# Tuning an antibody against a helix-turn-helix protein

The target is a helix-turn-helix DNA binding domain protein from unclassified Caudoviricetes.

Target sequence: MSTAPELSYDEIAALVGVSADTIRTYQKRAVANRRAGAPRPTDLPEPRRRVGQSPLWDGDEISEWIKARENRALAAREASA

Starting antibody Fv, numbered sequentially along each chain: VH: QVQLVQSGAEVKKPGSSVKVSCKASGGSLSDHYVSWVRQAPGQGLEWMGWIYPEFGSTNYAQKFQGRVIITADESSNTAYMELNSLKSEDTAVYYCAKFQGDDSDDDDDGVDEYDIIWGQGTMVTVSS VL: DIVLTQTPLSLPVSLGDQASISCRSSQSLYQKFDISLVHWYLQKPGQSPKLLIYKRFNRASGVPDRFSGSGSGTDFTLKISRVEAEDLGVYFCSQIGLGPGITFGAGTKLELK

Co-folded model of the target and the binder:
Amino acid sequence: MSTAPELSYDEIAALVGVSADTIRTYQKRAVANRRAGAPRPTDLPEPRRRVGQSPLWDGDEISEWIKARENRALAAREASA
Amino acid sequence: QVQLVQSGAEVKKPGSSVKVSCKASGGSLSDHYVSWVRQAPGQGLEWMGWIYPEFGSTNYAQKFQGRVIITADESSNTAYMELNSLKSEDTAVYYCAKFQGDDSDDDDDGVDEYDIIWGQGTMVTVSS
Amino acid sequence: DIVLTQTPLSLPVSLGDQASISCRSSQSLYQKFDISLVHWYLQKPGQSPKLLIYKRFNRASGVPDRFSGSGSGTDFTLKISRVEAEDLGVYFCSQIGLGPGITFGAGTKLELK
Repeated sequence: MSTAPELSYDEIAALVGVSADTIRTYQKRAVANRRAGAPRPTDLPEPRRRVGQSPLWDGDEISEWIKARENRALAAREASA
Repeated sequence: QVQLVQSGAEVKKPGSSVKVSCKASGGSLSDHYVSWVRQAPGQGLEWMGWIYPEFGSTNYAQKFQGRVIITADESSNTAYMELNSLKSEDTAVYYCAKFQGDDSDDDDDGVDEYDIIWGQGTMVTVSS
Repeated sequence: DIVLTQTPLSLPVSLGDQASISCRSSQSLYQKFDISLVHWYLQKPGQSPKLLIYKRFNRASGVPDRFSGSGSGTDFTLKISRVEAEDLGVYFCSQIGLGPGITFGAGTKLELK
């Protein structure tokens, strides 16, 4: 049971530095991959719960996803240097 | 590409309110958050709050909670910041700032374009 | 709340010098993962702030390669390898935290000796 905060689309977007539309695109892709039985390690984690139609994510899972994303960005930056 | 043009300078009396506008051109205001940041003369930057216009969701700095109202009108591509119960210490330049960025479309590998576009600033002077 | 502490507050230099500005965050994005997405801005006199470095070490479009960002944990650094006259002004770091909002450092004034 995580004590991390729960995060909305726009909070994740702000933390990552992308648009909320981009986070929605990540979510759509992750859902489609899971439904196809082909989840990817880079997929946005599943929401922990919903409030109405608004998904909320666990902050621990999002932080791990952000760390992995930053590691990929660092690797890409080093490869082009 | 996107430009933010703010309303003109204002002189206000203590106890009154001010509403500063921030109009976007060359792109939509609605696709990213818009922040309001102020700077008192000779001082640093102080974040006041933001709005995500697509959702209408707002977040305000604790210092301004209850005094600031941030809104957006998608039809006019304009954001607004209203500050109530003005005091002399509210004398500052008020900026709007919009995130302007995009993700790389290659495998979502975490490489992004990122920018923040700032308005020109609006001087608000509060004096008796 | 996150506090960003910049040092020094004033940095006198000669043109051609290397300059180094520190930003220390009171906490990371989430303590367990030690992630902070620190951004750097330059404000020249009479102008709006301008983004220089985003997410610790990425140069914004049009920023010359004499600017570099680095850091880990809660300690971050902006370096200018050879200061030019156009680099003079006030530098701010910023961070977005999980308790939503943007925090700015107090600023570092880069000025001629």

All structures and binding effects described here come from computation rather than measurement.

1. What happens with F to Q at heavy position 99, in CDR-H3? The mutation is predicted to be deleterious. Heavy F99 rests against target G17 and V18, and glutamine replaces its flat, nonpolar ring with a flexible amide. The variant cannot be placed confidently on the target, so lost packing in this setting is only a possible cause. The starting design remains the parent, meaning the best design so far.

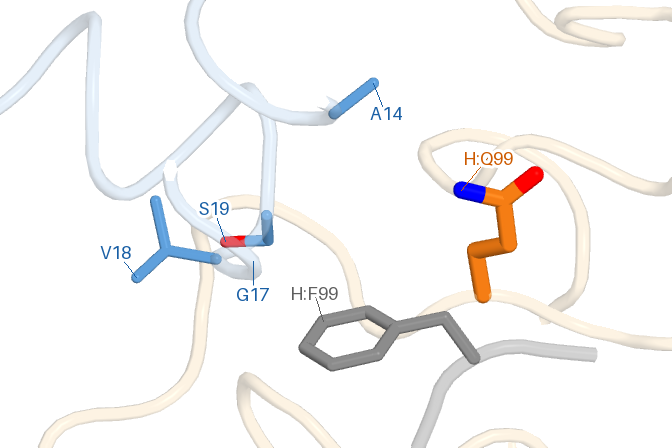
F to Q at heavy position 99, overlaid on the parent's pose, with the old side chain gray, the new one orange, and target A14, G17, V18 and S19 blue. Here and below, any dashes link polar atoms that lie close in one sampled model; a bond that most other predictions lack is treated as absent in the text.

2. How does Y to F at heavy position 52, in CDR-H2, fare? It is predicted to be deleterious and is dropped. Heavy Y52 touches target D10 and A20 and hydrogen bonds to the A20 backbone. Phenylalanine keeps the ring but lacks the hydroxyl, which may matter among the present neighbors, although the variant's own contacts are uncertain.

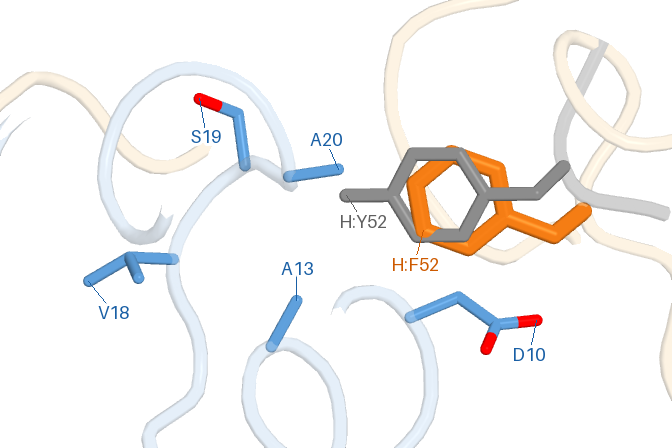
Y to F at heavy position 52, beside target D10, A13 and A20.

3. What about F to Y at heavy position 99 together with Y to D at light position 30, in CDR-L1? The pair is predicted to be deleterious, so neither stays. One mutation adds a hydroxyl to the ring beside target G17 and V18, while the other swaps the ring lying on target P5 for a short acid. No reliable pose emerges, and the blame cannot be divided.

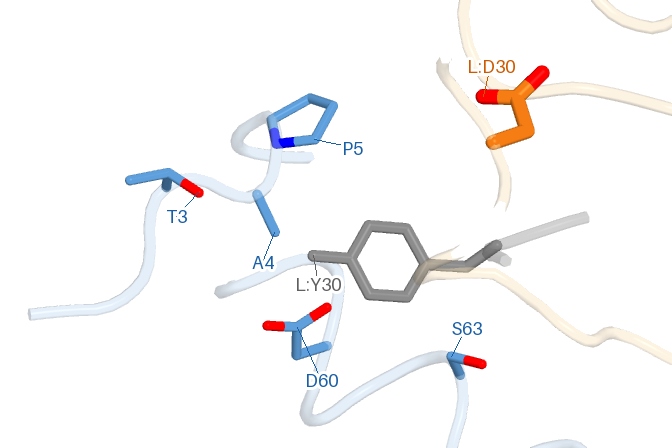
Y to D at light position 30, near target P5, D60 and S63.

4. What does Y to H at light position 30 do alone? The predicted effect is deleterious, and the parent keeps its tyrosine. Aromatic rings often stack well on proline, and the smaller, more polar histidine may cover target P5 less well. That remains an inference, since the variant's placement is unclear.

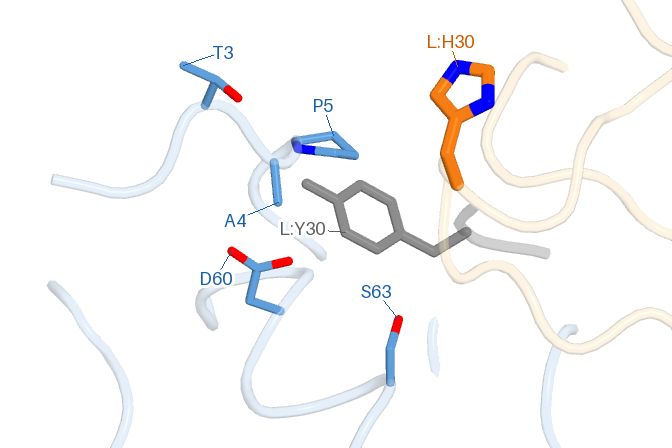
Y to H at light position 30, overlaid on the parent's pose near target T3, A4 and P5.

5. What follows from reversing a charge in CDR-H2, with E to R at heavy position 54? This is predicted to be deleterious and is set aside. Heavy E54 sits near the like charge of target D21 but forms a salt bridge with target R24. Arginine could suit the first while repelling the second. The outcome suggests that R24 matters more, though no dependable structure shows this.

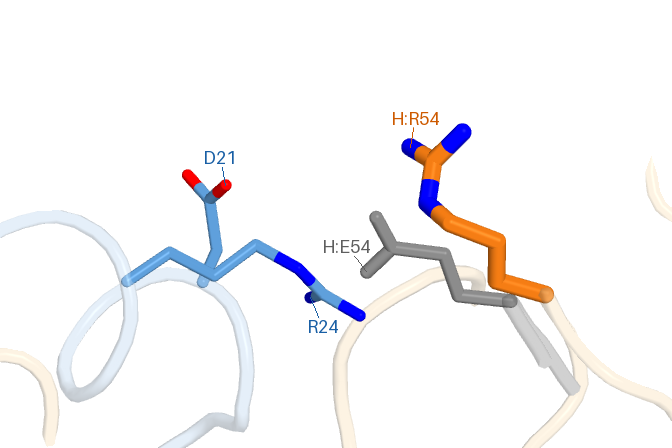
E to R at heavy position 54, with target D21 and R24.

6. How do D to S at heavy position 108, in CDR-H3, and F to Y at light position 57, in CDR-L2, combine? They are predicted to be deleterious, leaving the parent unchanged. Heavy D108 only grazes target R29, T42 and R72, while light F57 lies against target L74 and R77. Removing an acid near arginines or adding a hydroxyl near leucine could each cost something, but the variant's pose is unresolved and neither mutation is isolated.

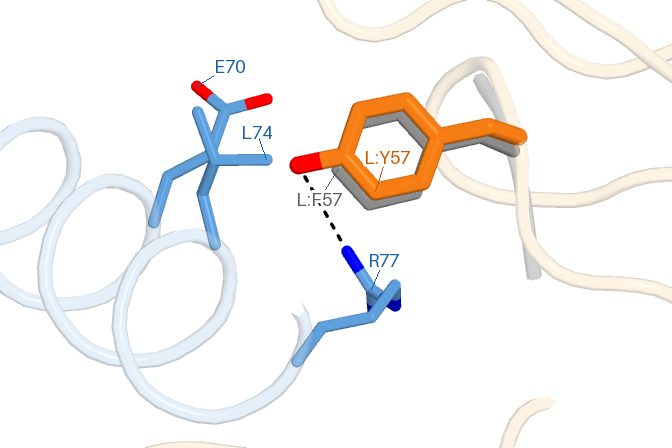
F to Y at light position 57, beside target E70, L74 and R77.

7. What comes of G to R at light position 99, in CDR-L3? It is predicted to be beneficial, and this variant becomes the parent. Glycine has no lasting contact, whereas arginine just reaches target P5 and E11. Meanwhile, light L98 shifts from target L7 to E11, and light F33 from target D60 to L15. Attraction to the acidic E11 may help, but such faint contact does not fully explain the gain.

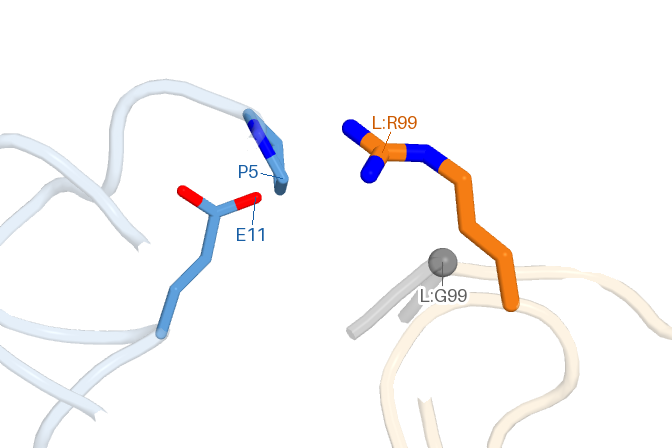
G to R at light position 99, with target P5 and E11.

8. How does Y to F at heavy position 52 behave in this new parent? Here it is predicted to be strongly deleterious and is discarded. Heavy Y52 still contacts target D10 and bonds to the backbone of target A20. The variant has no trustworthy pose, but the result again suggests that this arrangement of loops relies on the hydroxyl.

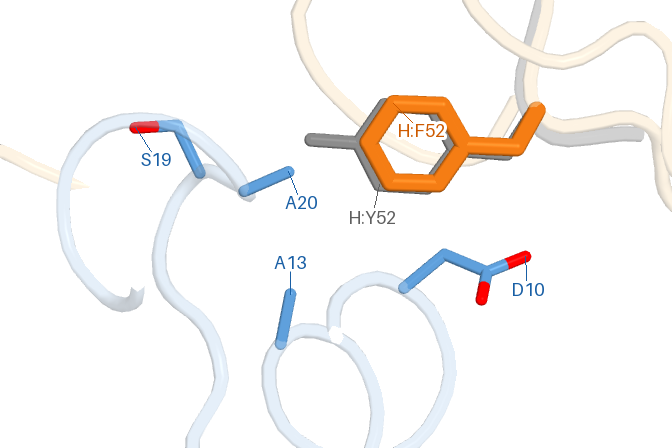
Y to F at heavy position 52, near target D10, A13, S19 and A20.

9. What is the effect of Q to D at heavy position 100, in CDR-H3? It is predicted to be strongly deleterious, so glutamine stays. Heavy Q100 makes no consistent contact with the target and the variant cannot be positioned reliably, so contacts offer no explanation. Perhaps another negative charge disturbs a loop already rich in aspartate.

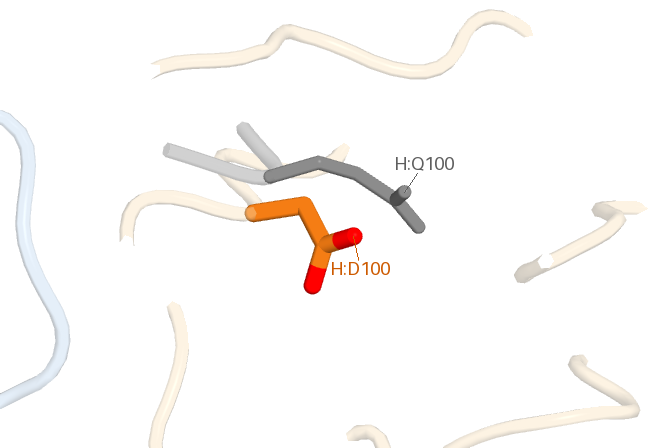
Q to D at heavy position 100, with no target residue close enough to draw.

10. What happens with Y to I at heavy position 33, in CDR-H1? The mutation is predicted to be neutral and is not adopted. Heavy Y33 covers target D10 and A14 and hydrogen bonds to both the side chain and backbone of D10, whereas isoleucine merely brushes A14. New contacts may offset the loss: heavy Y52 meets target A13, light F57 meets target A73, and light R99 forms a salt bridge with target E11.

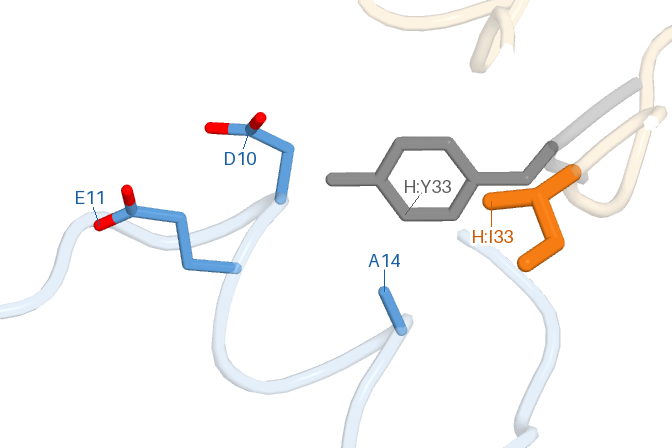
Y to I at heavy position 33, beside target D10, E11 and A14.

11. What does F to Y at heavy position 55, in CDR-H2, bring? The predicted result is deleterious, and phenylalanine remains. Tyrosine preserves the contacts with target D10 and A20 and adds a hydrogen bond to target R24. Light F33 and I35 also gain packing, so the contacts do not account for the decline. A hydroxyl must give up water to enter an interface, and its new bond may not repay that cost.

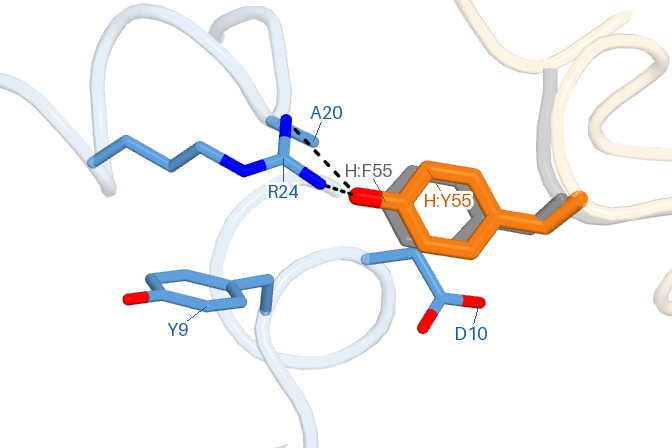
F to Y at heavy position 55, with target Y9, D10, A20 and R24.

12. How does Y to F at heavy position 52 fare alongside F to Q at heavy position 99? The combination is predicted to be strongly deleterious, and the parent stands. It removes the hydroxyl that bonds to target A20, while heavy F99 has no persistent contact to lose in this parent. The new pose is uncertain, but round 8 shows that the position 52 mutation alone suffices for a large drop.

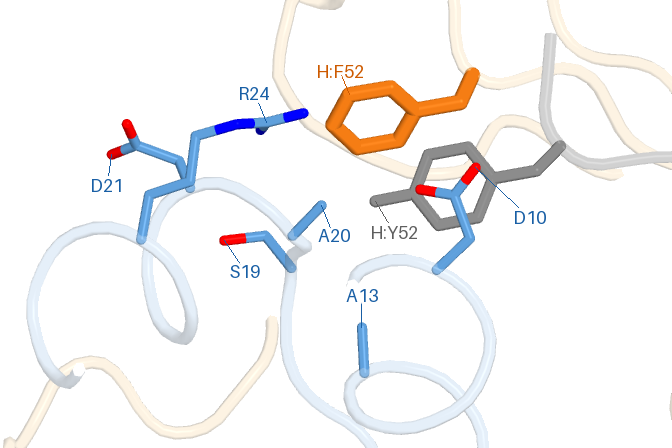
Y to F at heavy position 52, near target D10, A20, D21 and R24.

13. What about D to I at heavy position 103, in CDR-H3? This is predicted to be strongly deleterious and goes no further. Heavy D103 leans on target Y26, hydrogen bonds to it, and forms a salt bridge with target R69. Isoleucine can make neither polar interaction, a plausible cause even without a clear picture of the variant complex.

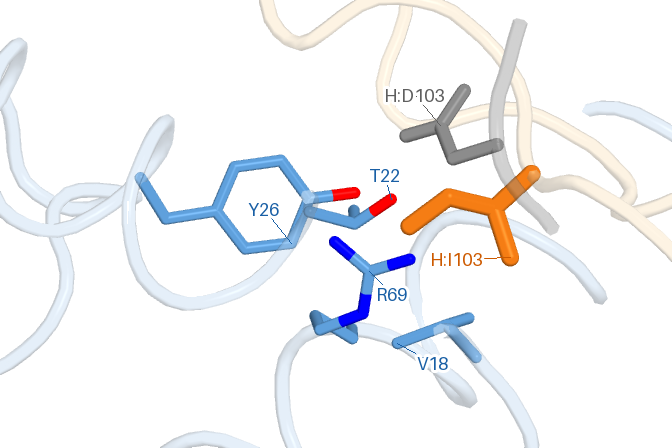
D to I at heavy position 103, with target V18, T22, Y26 and R69.

14. What happens when Y to I at heavy position 33 joins Y to F at heavy position 52? Together they are predicted to be beneficial, and both enter the parent. Heavy I33 sits against target A14 and heavy F52 against target D10, A13 and A20, without the tyrosines' hydrogen bonds. Heavy D31 gains a backbone hydrogen bond with target A20, and heavy D102 reaches target V18, although CDR-H3 loses some links to target Y26, R69 and A73. Singly, in the same parent, these mutations are neutral and strongly deleterious, so the predicted benefit belongs to the pair. Trimming both side chains may let the loops settle differently against the target's alanines.

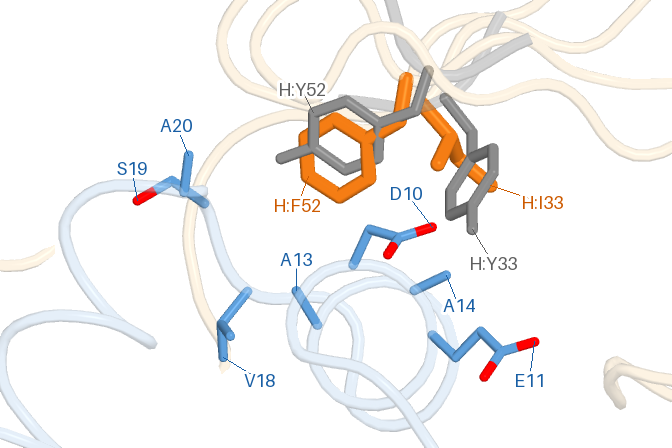
Y to I at heavy position 33 and Y to F at heavy position 52, with target D10, A13, A14 and A20.

15. What results from V to D at heavy position 111, in CDR-H3, with R to G at light position 99? The pair is predicted to be neutral, so the parent is retained. Neither residue at heavy position 111 holds a target contact. Light G99 gives up the salt bridge and only skims target P5, L7 and E11, while heavy F99 gains packing with target A14 and light I35 with target I66. The bridge may be dispensable here, or other changes may mask its loss.

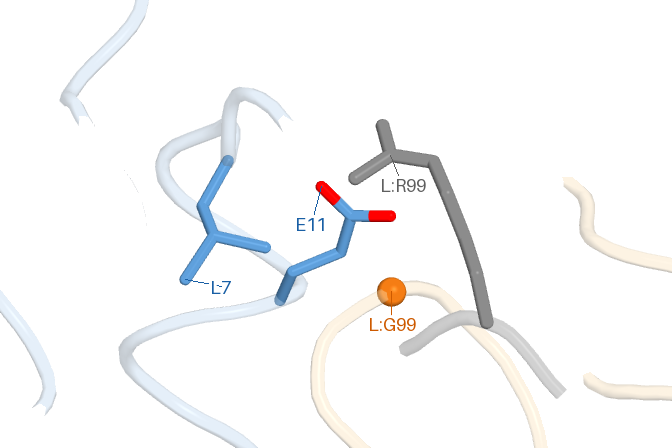
R to G at light position 99, with the parent overlaid on the new pose near target L7 and E11.

16. What does F to Q at heavy position 99 do in the current parent? It is predicted to be beneficial and is carried forward. Heavy F99 now scarcely reaches target A14 and G17, whereas glutamine's amide donates a hydrogen bond to the A14 backbone. Heavy D102 also gains contact with target S19, while heavy D105 loses a salt bridge to target R69. Compared with round 1, there seems to be little ring packing to sacrifice, and the intervening mutations may bring the backbone within reach.

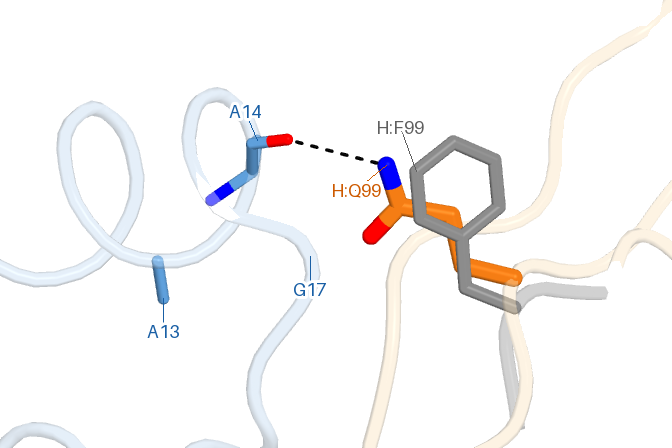
F to Q at heavy position 99, beside target A13, A14 and G17.

17. How does I to F at heavy position 33 turn out? It is predicted to be strongly deleterious, so isoleucine stays. Heavy I33 fits against target A14, while the variant finds no convincing placement. A ring here may crowd heavy F52, which would agree with the poor results for heavy Y33 alongside F52 in rounds 2, 8 and 12.

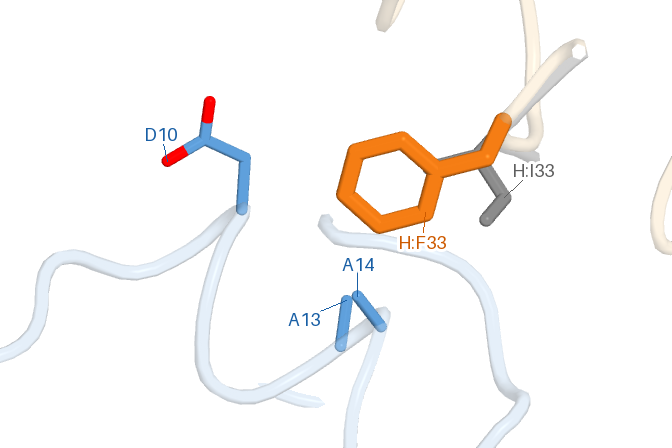
I to F at heavy position 33, with target D10, A13 and A14.

The best design comes from round 16. It carries Y to I at heavy position 33, Y to F at heavy position 52, F to Q at heavy position 99, and G to R at light position 99. It is predicted to be far better than the start, with moderate confidence in its interface.

Final sequence: VH: QVQLVQSGAEVKKPGSSVKVSCKASGGSLSDHIVSWVRQAPGQGLEWMGWIFPEFGSTNYAQKFQGRVIITADESSNTAYMELNSLKSEDTAVYYCAKQQGDDSDDDDDGVDEYDIIWGQGTMVTVSS VL: DIVLTQTPLSLPVSLGDQASISCRSSQSLYQKFDISLVHWYLQKPGQSPKLLIYKRFNRASGVPDRFSGSGSGTDFTLKISRVEAEDLGVYFCSQIGLRPGITFGAGTKLELK

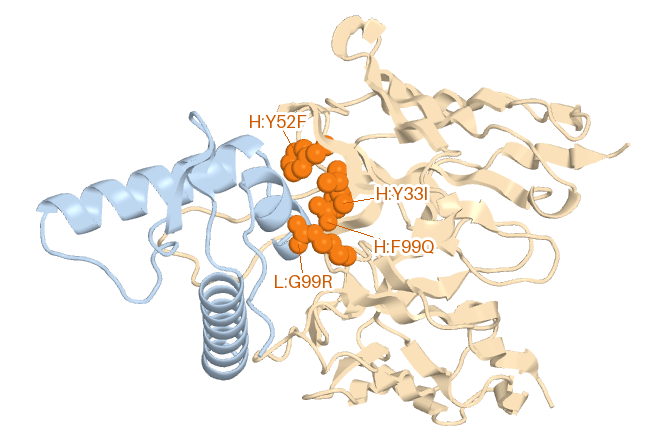
The whole final complex, with the target pale blue, the binder pale orange, and side chains that differ from the start as orange spheres.

The predictions favor a closely fitted nonpolar surface over target A13, A14 and A20, supplied by heavy I33 and F52 as a pair and flanked by heavy W50 and F55. With that pair present, they favor glutamine at heavy position 99 to bond with the target backbone. Around this center, they prefer acids at heavy positions 54 and 103, facing target R24 and R69. Heavy D102 adds modelled hydrogen bonds to target S19 and T22, though no round tests it. On the light chain, tyrosine is preferred to histidine at position 30, and arginine at position 99 suits target E11 but may not be essential.

The predictions argue against removing the acids at heavy positions 54 and 103, adding a hydroxyl at heavy position 55, placing aspartate at heavy position 100, or combining heavy F52 with an aromatic ring at heavy position 33. They favor choosing heavy positions 33, 52 and 99 together, since a side chain's value depends on the company it keeps.